Designing a minibinder against an IrrE N-terminal-like domain-containing protein

Target sequence: MGIEELDYLKHYKPTETELRMSESLISHGVTKPAHLETEKIQIAYRVLVMEMDFPSASFGRLGIVLKKGITGERYKNDFYHEFAHWLGHSGNQLQMSKQQKLAQEMQAEQMSLYLRIPYHMLNLVDFSSEDCIIEIADIFGVPIELAKRRLKKIEDNVLCHYDKDADLIHANKII

Starting binder sequence: MTADERDRATLKRYARIYFRLRAETGALRDSGDDPEREERVYRAAMAVERKMEPITARLLRRKFAR

The predicted pose of the binder on its target:
């Protein structure tokens, strides 16, 4: 595991979901950004994808349906959203309440972010670069808006834990 | 038409039925007015899902086998 090779992230504490997504990807041989291409993921996880003339959906462990005619960025967004549902196939979708469905959608959005820009590949990013957002988008093949969202979470995480250490140092110096 | 093409066509036909039944199950659950019909529609959706399972397994086997 290459987590200890992330010196610039030494204060970073990945969430449980973040770690679970990276562990899943690693266990399926997804260790480089090129492996995140949708066709590569389908092969790695042995997930069936069908294109149909209705909205994108996941149907349990059987597979993923993507709406016909979706291409490019929209296709990749839909694929990863439904893939997140496929991975998290807990509970019976036929018996879910509206609140359970809403919670599952929120979780799928969070999972998709961590699957597309995963923790175990963050060492590929130069976080000191002024063009860090563009670099993330290029490396991971994601929209600028998703790169911004991921970076915000990373910065908040690092800053939170760094601020804790800095607060301790300031308290000691005042004495 | 290849076996893969036939299986995909069959699976698409079943998938349309399944999602219609899933939507109906949800609507019946939300209303709560007819629990016996909800149970029947739910079981119909499950039966269709079970019919799709071997087709999916066959498609996956062909895709990832030599």
């Amino acid at each position: 595991m290459g987590i200890e090779e992330l010196d610039y992230l030494k204060h970073y504490k990945p969430t449980e979901t973040e770690l679970r997504m990276s562990e899943s990807l690693i266990s399926h041989g997804v260790t480089k950004p090129a492996h995140l291409e949708t066709e590569k993921i389908q092969i790695a996880y042995r997930v069936l994808v069908m294109e149909m003339d209705f909205p994108s959906a996941s149907f349990g462990r059987l597979g993923i349906v993507l709406k016909k005619g979706i291409t490019g960025e929209r296709y990749k967004n839909d694929f990863y959203h439904e893939f997140a549902h496929w991975l998290g196939h807990s509970g019976n979708q036929l018996q879910m309440s509206k609140q359970q469905k809403l919670a599952q959608e929120m979780q799928a959005e969070q999972m998709s972010l961590y699957l597309r820009i995963p923790y175990h590949m963050l060492n590929l990013v130069d976080f000191s670069s002024e063009d860090c957002i563009i670099e993330i988008a290029d490396i991971f093949g994601v929209p600028i808006e998703l790169a911004k969202r991921r970076l915000k979470k990373i910065e908040d995480n690092v800053l939170c834990h760094y601020d804790k250490d800095a607060d301790l140092i300031h308290a000691n110096k005042i004495i | 038409m290849t076996a893969d093409e036939r299986d995909r066509a069959t699976l698409k036909r079943y998938a349309r039925i399944y999602f219609r039944l899933r939507a109906e199950t949800g609507a019946l659950r939300d209303s709560g007015d007819d629990p016996e019909r909800e149970e029947r529609v739910y079981r119909a959706a499950m039966a269709v899902e079970r019919k799709m399972e071997p087709i999916t397994a066959r498609l996956l086997r062909r895709k990832f086998a030599r």

The target, an IrrE N-terminal-like domain-containing protein, offers a hydrophobic surface formed by Leu48, Met50, Met52, Phe54, Phe59, Leu62 and Val65. The site also takes in its Ile43 and Arg46, and a loop carrying Asn92, Leu94 and Gln95. The 66-residue binder lays two helices across this surface. All structures and binding effects described here are predicted by computation, and none is measured. Each step changes binder residues and is compared with the baseline, the best design so far.

Step 1. What happens on changing Arg22 to Leu and Asp30 to Tyr in the first helix? Arg22 hydrogen-bonds to the target's Ser58 backbone and Gln93 and rests on Leu94, while Asp30 grazes target Lys98. Result: The predicted effect is negative. Leu22 meets target Asn92 and Leu94, and Tyr30 finds no steady partner. Leucine's side chain cannot form hydrogen bonds, which may explain the cost.

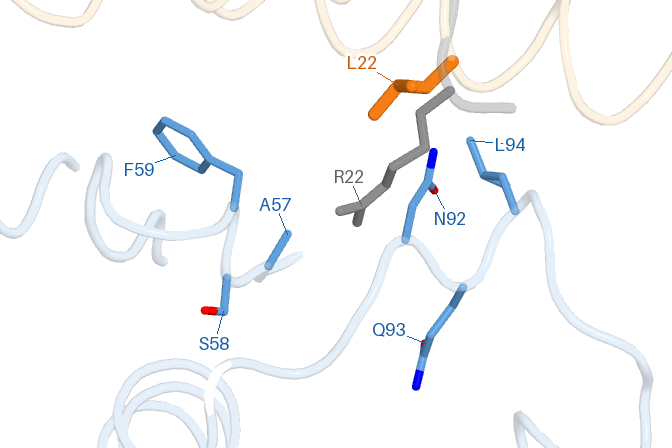
Arg22 to Leu near target Ser58, Gln93 and Leu94, with the old side chain gray, the new one orange and target residues blue. Here and below, any dashes link polar atoms that lie close in one sampled model; some don't hold up in repeat predictions, and the text doesn't count them.

Step 2. How does the design respond to Thr25 to Val and Phe64 to Tyr? Thr25 brushes target Leu94, and Phe64, ending the second helix, lies against target Ile43 and Arg46. Result: The predicted effect is positive, and both changes enter the baseline. Val25 still only brushes Leu94. Tyr64 keeps the ring's contacts and adds a hydrogen bond to the target's Gln42 backbone, making its hydroxyl the likelier contributor.

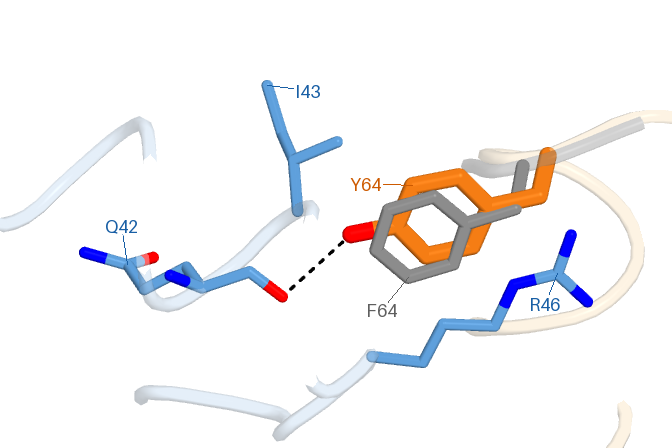
Phe64 to Tyr beside target Gln42, Ile43 and Arg46.

Step 3. What follows from Tyr42 to Trp and Tyr64 to Val? Tyr42, in the second helix, hydrogen-bonds to target Asn92 and touches Leu94 and Gln95. Tyr64 engages target Gln42, Ile43 and Arg46. Result: The predicted effect is strongly negative. Trp42 retains only Leu94, and Val64 scarcely reaches Arg46. Losing hydrogen bonds and packing in two regions probably compounds the damage.

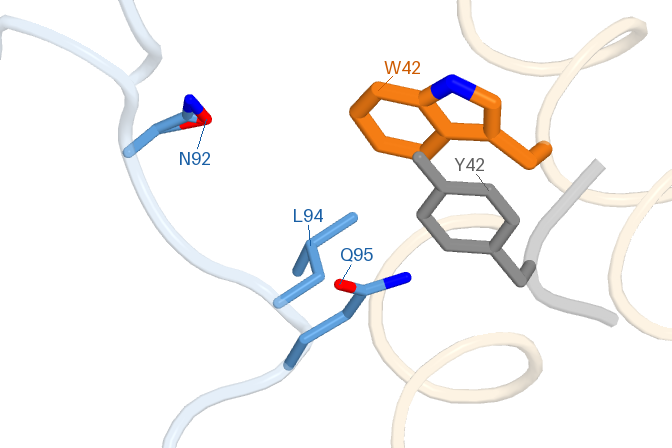
Tyr42 to Trp beside target Asn92, Leu94 and Gln95.

Step 4. What about Ala15 to Tyr and Phe19 to Tyr, a turn apart in the first helix? Ala15 touches target Met52, and Phe19 contacts target Phe54, Ala57, Ser58 and Phe59. Result: A positive predicted effect makes this the baseline. Tyr15 spans target Met50, Met52, Phe59 and Val65 and hydrogen-bonds to the Leu62 backbone. Tyr19 meets target Phe54, Pro55 and Phe59. Covering hydrophobic surface beyond alanine's reach plausibly helps, though neither change is tested alone.

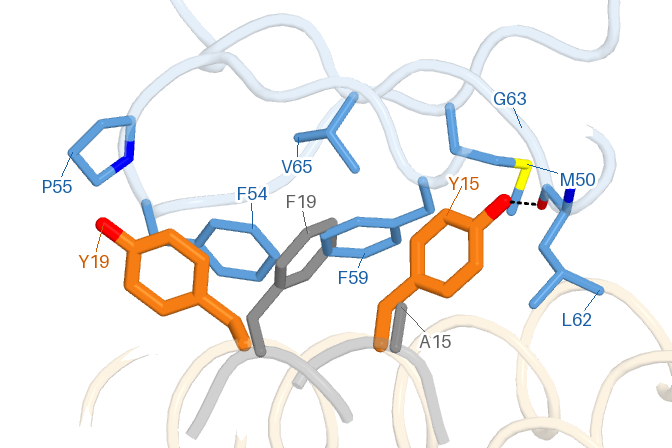
Ala15 to Tyr and Phe19 to Tyr among target Met50, Phe54, Phe59, Leu62 and Val65.

Step 5. How do Lys12 to Ile and Tyr64 to Ile fare? Lys12, in the first helix, lies along target Met50 and Met52. Tyr64 bonds to the target's Gln42 backbone and covers Ile43 and Arg46. Result: Their predicted effect is negative. Ile12 keeps both methionines, but Ile64 holds only Arg46, suggesting that a short, branched side chain cannot replace tyrosine's reach and hydroxyl.

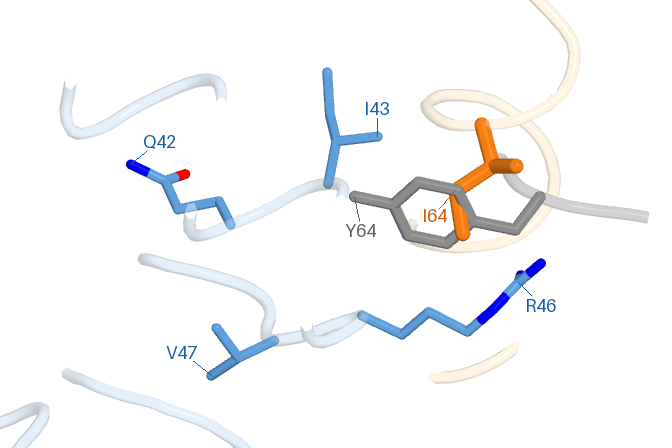
Tyr64 to Ile near target Gln42, Ile43 and Arg46.

Step 6. What if Lys12 to Ile is paired with Arg8 to Leu? Both original residues touch target Met50, and Lys12 also touches target Met52. Result: This pairing has a negative predicted effect. Neither new residue holds Met50, and binder Arg16 loses its salt bridge to target Asp53. A more hydrophobic side chain seems to offer little if it misses the hydrophobic surface.

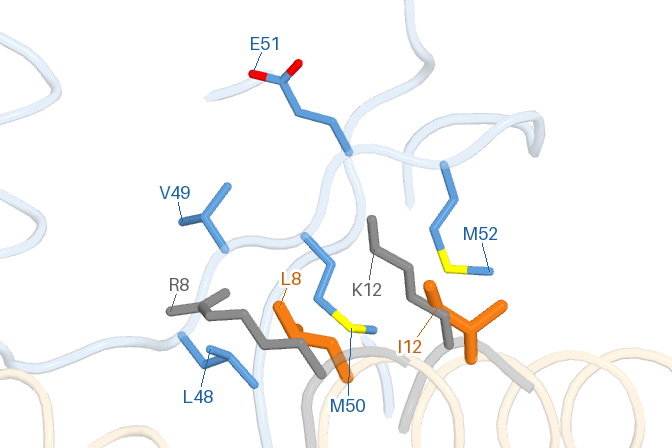
Lys12 to Ile and Arg8 to Leu near target Met50 and Met52.

Step 7. What comes of Tyr18 to Glu, Arg29 to Lys, Glu49 to Phe and Leu60 to Arg? In the first helix, Tyr18 touches target Phe59, while Arg29 bonds to the target's Leu94 backbone and contacts Gln95. In the second, Glu49 meets target Leu62 and Leu60 meets target Leu48. Result: Together, the predicted effect is negative. Phe49 adds target Phe59 and Arg60 bonds to the Leu62 backbone, but Glu18 disengages and Lys29 only skims the loop. Placing charges where hydrophobic contacts were may outweigh the gains.

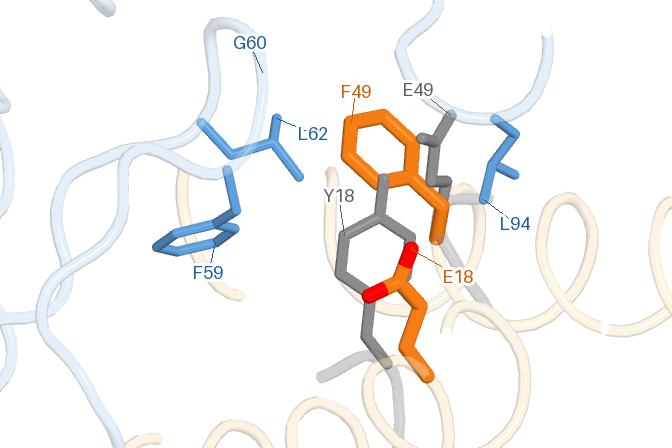
Glu49 to Phe and Tyr18 to Glu near target Phe59, Leu62 and Leu94.

Step 8. How do Arg22 to Lys, Tyr42 to Phe, Met46 to Trp and Tyr64 to His compare with the baseline? Arg22, Tyr42 and Tyr64 hydrogen-bond to target Ser58, Asn92 and Gln42 respectively, and Met46 grazes target Leu94. Result: The predicted effect is negative. Much of the packing survives, but those hydrogen bonds vanish and Trp46 has no stable contact. Similar side chains apparently fail to reproduce the polar geometry.

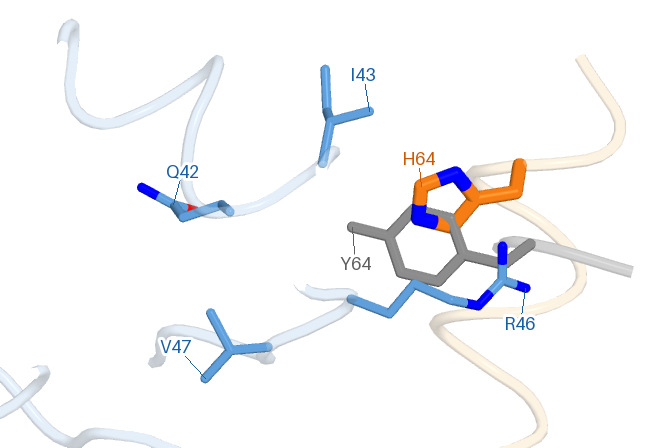
Tyr64 to His beside target Gln42, Ile43 and Arg46.

Step 9. What do Arg8 to Ala and Arg22 to Asn bring? Arg8 rests on target Met50, while Arg22 bonds to the target's Ser58 backbone and touches Phe59 and Leu94. Result: The predicted effect is about neutral, so the baseline stays. Ala8 hardly reaches Met50, but Asn22 hydrogen-bonds to target Asn92 and Gln95. These new bonds may offset the lost ones, including that between binder Tyr42 and Asn92.

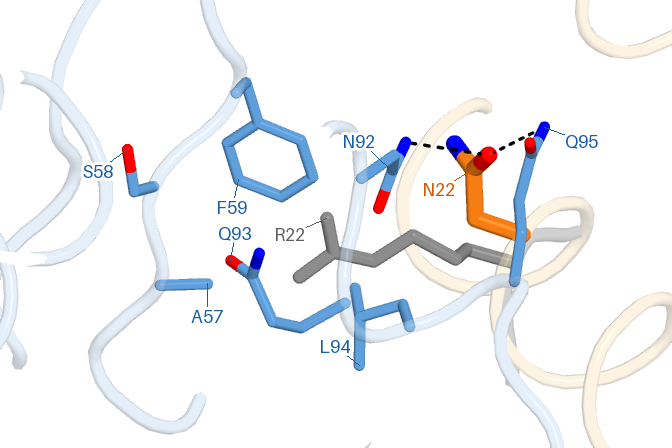
Arg22 to Asn among target Ser58, Asn92, Leu94 and Gln95.

Step 10. What happens with Arg29 to Leu, Asp30 to Glu, Ala45 to Pro and Glu53 to Leu? Arg29 and Ala45 both engage target Leu94, and Asp30 skims target Lys98 and Lys101. Glu53 forms a salt bridge with target Arg61 and touches Leu62. Result: Here the predicted effect is strongly negative. Leu29, Glu30 and Pro45 make no lasting contact, and Leu53 keeps Leu62 without the salt bridge. Proline, lacking a backbone amide hydrogen, may also distort the second helix.

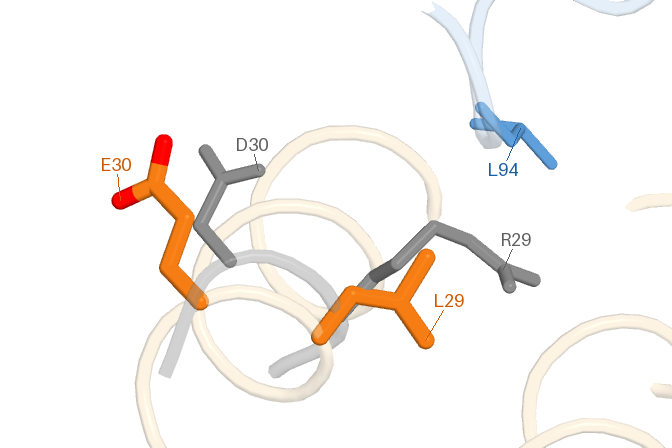
Arg29 to Leu and Asp30 to Glu near target Leu94, with the old binder overlaid on the new pose.

Step 11. What about Arg8 to Ala, Tyr18 to Lys, Leu59 to Phe and Leu60 to Ile? Arg8 touches target Met50, Tyr18 touches target Phe59, and both leucines sit against target Leu48. Result: The set has a negative predicted effect. The new residues at 59 and 60 keep Leu48, but Ala8 disengages and Lys18 only grazes target Phe59. Since Ala8 is tolerated in step 9, the missing ring at 18 is a likelier cause.

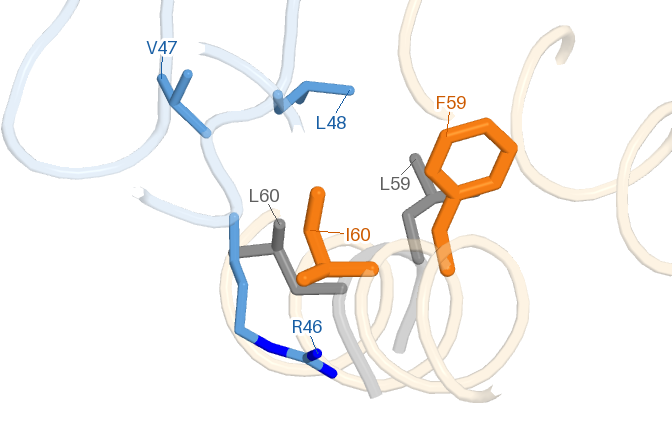
Leu60 to Ile and Leu59 to Phe beside target Arg46, Val47 and Leu48.

Step 12. How does the binder take Leu11 to Met, Arg22 to Lys, Glu49 to Gln and Glu53 to Arg? Leu11 brushes target Leu48 and Met50, and Arg22 bonds to target Ser58. Both glutamates touch target Leu62, with Glu53 also pairing with Arg61. Result: The predicted effect is strongly negative. The binder cannot be placed reliably, so contacts offer no explanation. Repulsion between the new Arg53 and target Arg61 is one possibility.

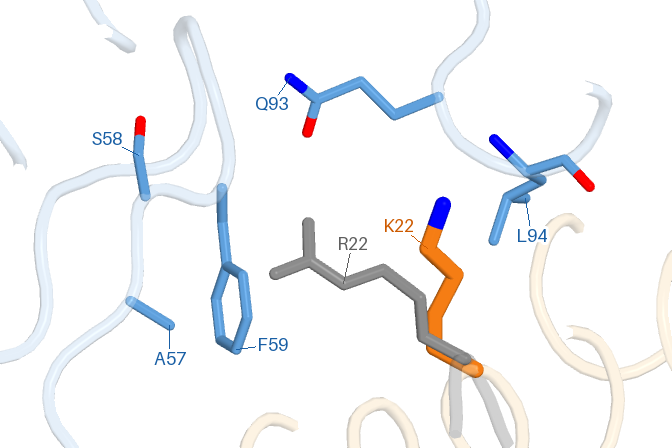
Arg22 to Lys near target Ser58, Phe59 and Leu94, with the variant overlaid on the earlier design's pose.

Step 13. What follows from Tyr19 to His and Arg22 to His? Tyr19 contacts target Phe54, Pro55 and Phe59, and Arg22 engages target Ser58, Phe59 and Leu94. Result: The predicted effect comes out negative. His19 retains only Phe54, while His22 keeps its packing but loses the Ser58 bond. Histidine may be too short for either role.

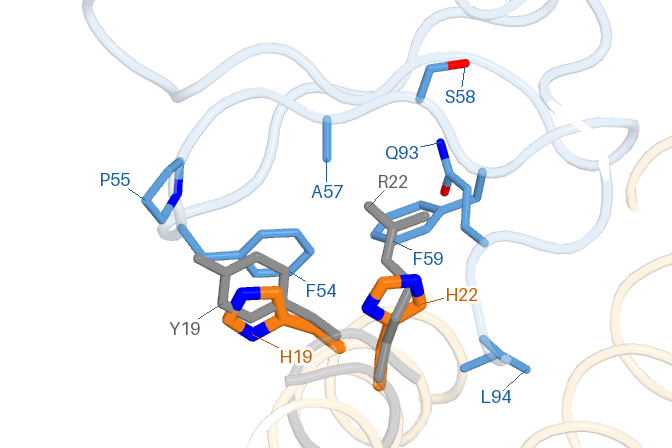
Arg22 to His and Tyr19 to His among target Phe54, Pro55, Ser58 and Phe59.

Step 14. How do Tyr15 to Phe and Arg22 to Ala fare? Both original residues touch target Phe59 and bond to the target's backbone, Tyr15 at Leu62 and Arg22 at Ser58. Result: Their predicted effect is negative. Phe15 still packs broadly, whereas Ala22 merely brushes target Leu94. Neither side chain can supply the former hydrogen bond, which probably contributes.

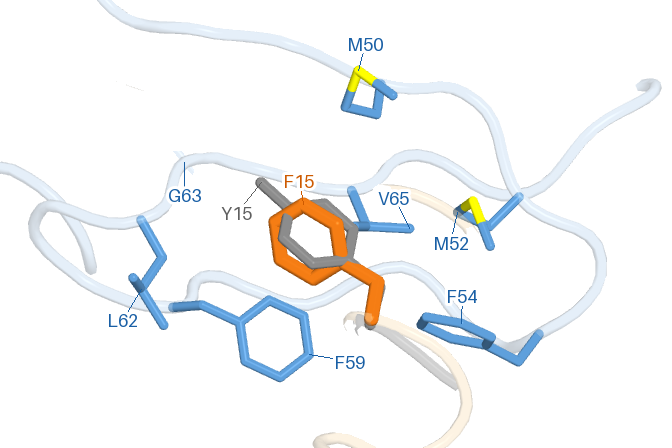
Tyr15 to Phe among target Met50, Phe59, Leu62 and Val65.

Step 15. What comes of Arg29 to Thr, Asp33 to Glu, Met46 to Arg and Ala65 to Gly? Arg29 bonds to the target's Leu94 backbone and touches Gln95, and Met46 grazes Leu94. Asp33 and Ala65 sit in binder loops without steady target contacts. Result: The predicted effect is positive, and all four join the baseline. Thr29 keeps Gln95, while Glu33 and Gly65 remain unengaged. Binder Arg46 lies against Leu94 and hydrogen-bonds to target Asn92 in place of binder Tyr42, and binder Glu38 gains a bond to Gln95. This rearranged hold on the target loop is the likely benefit.

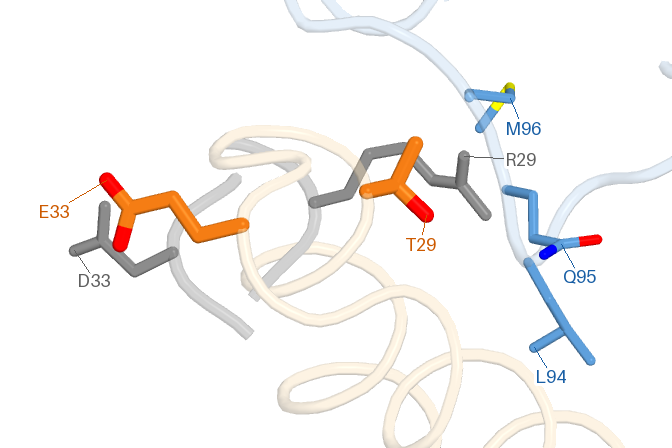
Arg29 to Thr and Asp33 to Glu with target Leu94, Gln95 and Met96.

Step 16. What do Arg22 to Tyr and Glu38 to Tyr bring? Arg22 hydrogen-bonds to the target's Ser58 backbone, and Glu38, in the second helix, to target Gln95. Result: A strongly negative predicted effect follows. Tyr22 contacts target Phe59, Gln93 and Leu94, and Tyr38 only skims the loop. Both bonds disappear and binder Thr29 leaves Gln95, suggesting that the rings fit poorly here.

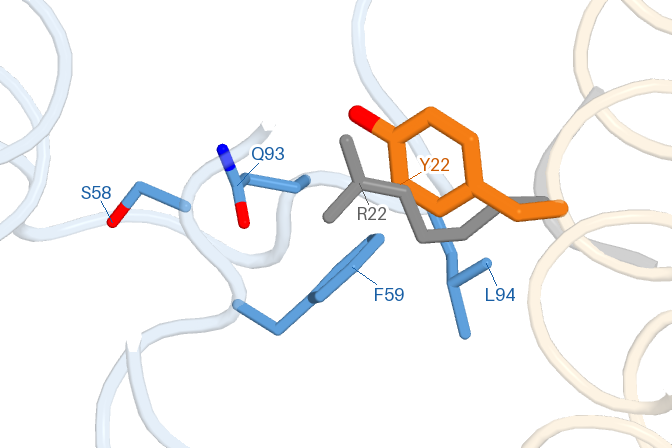
Arg22 to Tyr beside target Ser58, Phe59, Gln93 and Leu94.

Step 17. What happens with Arg8 to Gln and Glu38 to Gln? Arg8 rests on target Met50, and Glu38 bonds to target Gln95. Result: With a roughly neutral predicted effect, the baseline stays. Each glutamine preserves its predecessor's contact, so charge appears dispensable for both interactions.

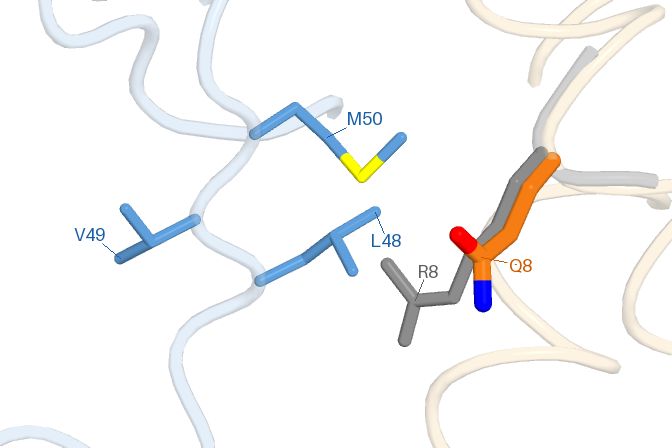
Arg8 to Gln near target Leu48, Val49 and Met50.

The best design is that of step 15, which also carries the changes from steps 2 and 4. Its predicted improvement over the start is large.

Final binder sequence: MTADERDRATLKRYYRIYYRLRAEVGALTDSGEDPEREERVYRAARAVERKMEPITARLLRRKYGR

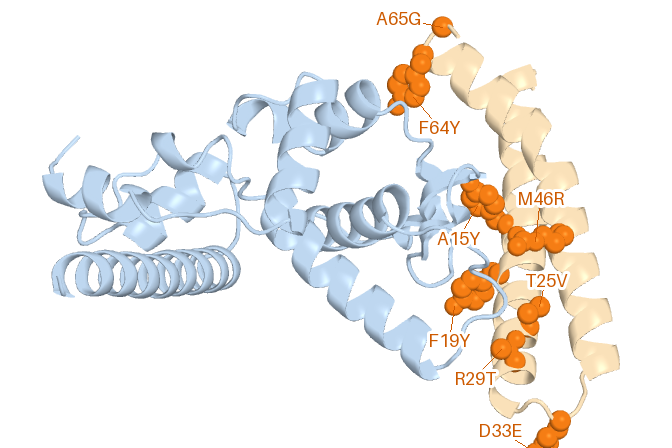
The whole final complex, with the target pale blue, the binder pale orange and side chains that differ from the start as orange spheres.

The predictions favor broad hydrophobic packing secured by hydrogen bonds, often to the target's backbone. Because changes come in groups, individual roles remain inferences. In the first helix, tyrosines at 15, 18 and 19 together cover target Met50, Met52, Phe54 and Phe59, with Tyr15 also bonding to target Leu62. Position 22 appears to need a polar side chain that reaches a partner: arginine to target Ser58, or asparagine to target Asn92 and Gln95.

In the second helix, the predictions favor Glu or Gln at 38, Tyr42 and Arg46 against the target's Leu94 loop, and Glu53 opposite target Arg61. Leucines at 59 and 60 suit target Leu48, and Tyr64 both covers target Ile43 and reaches the Gln42 backbone.

Designs are predicted to fare worse when they put charges at binder positions 18 or 60, proline at 45, leucine or arginine at 53, or smaller side chains at 19 or 64, or when they leave position 22 without a hydrogen bond.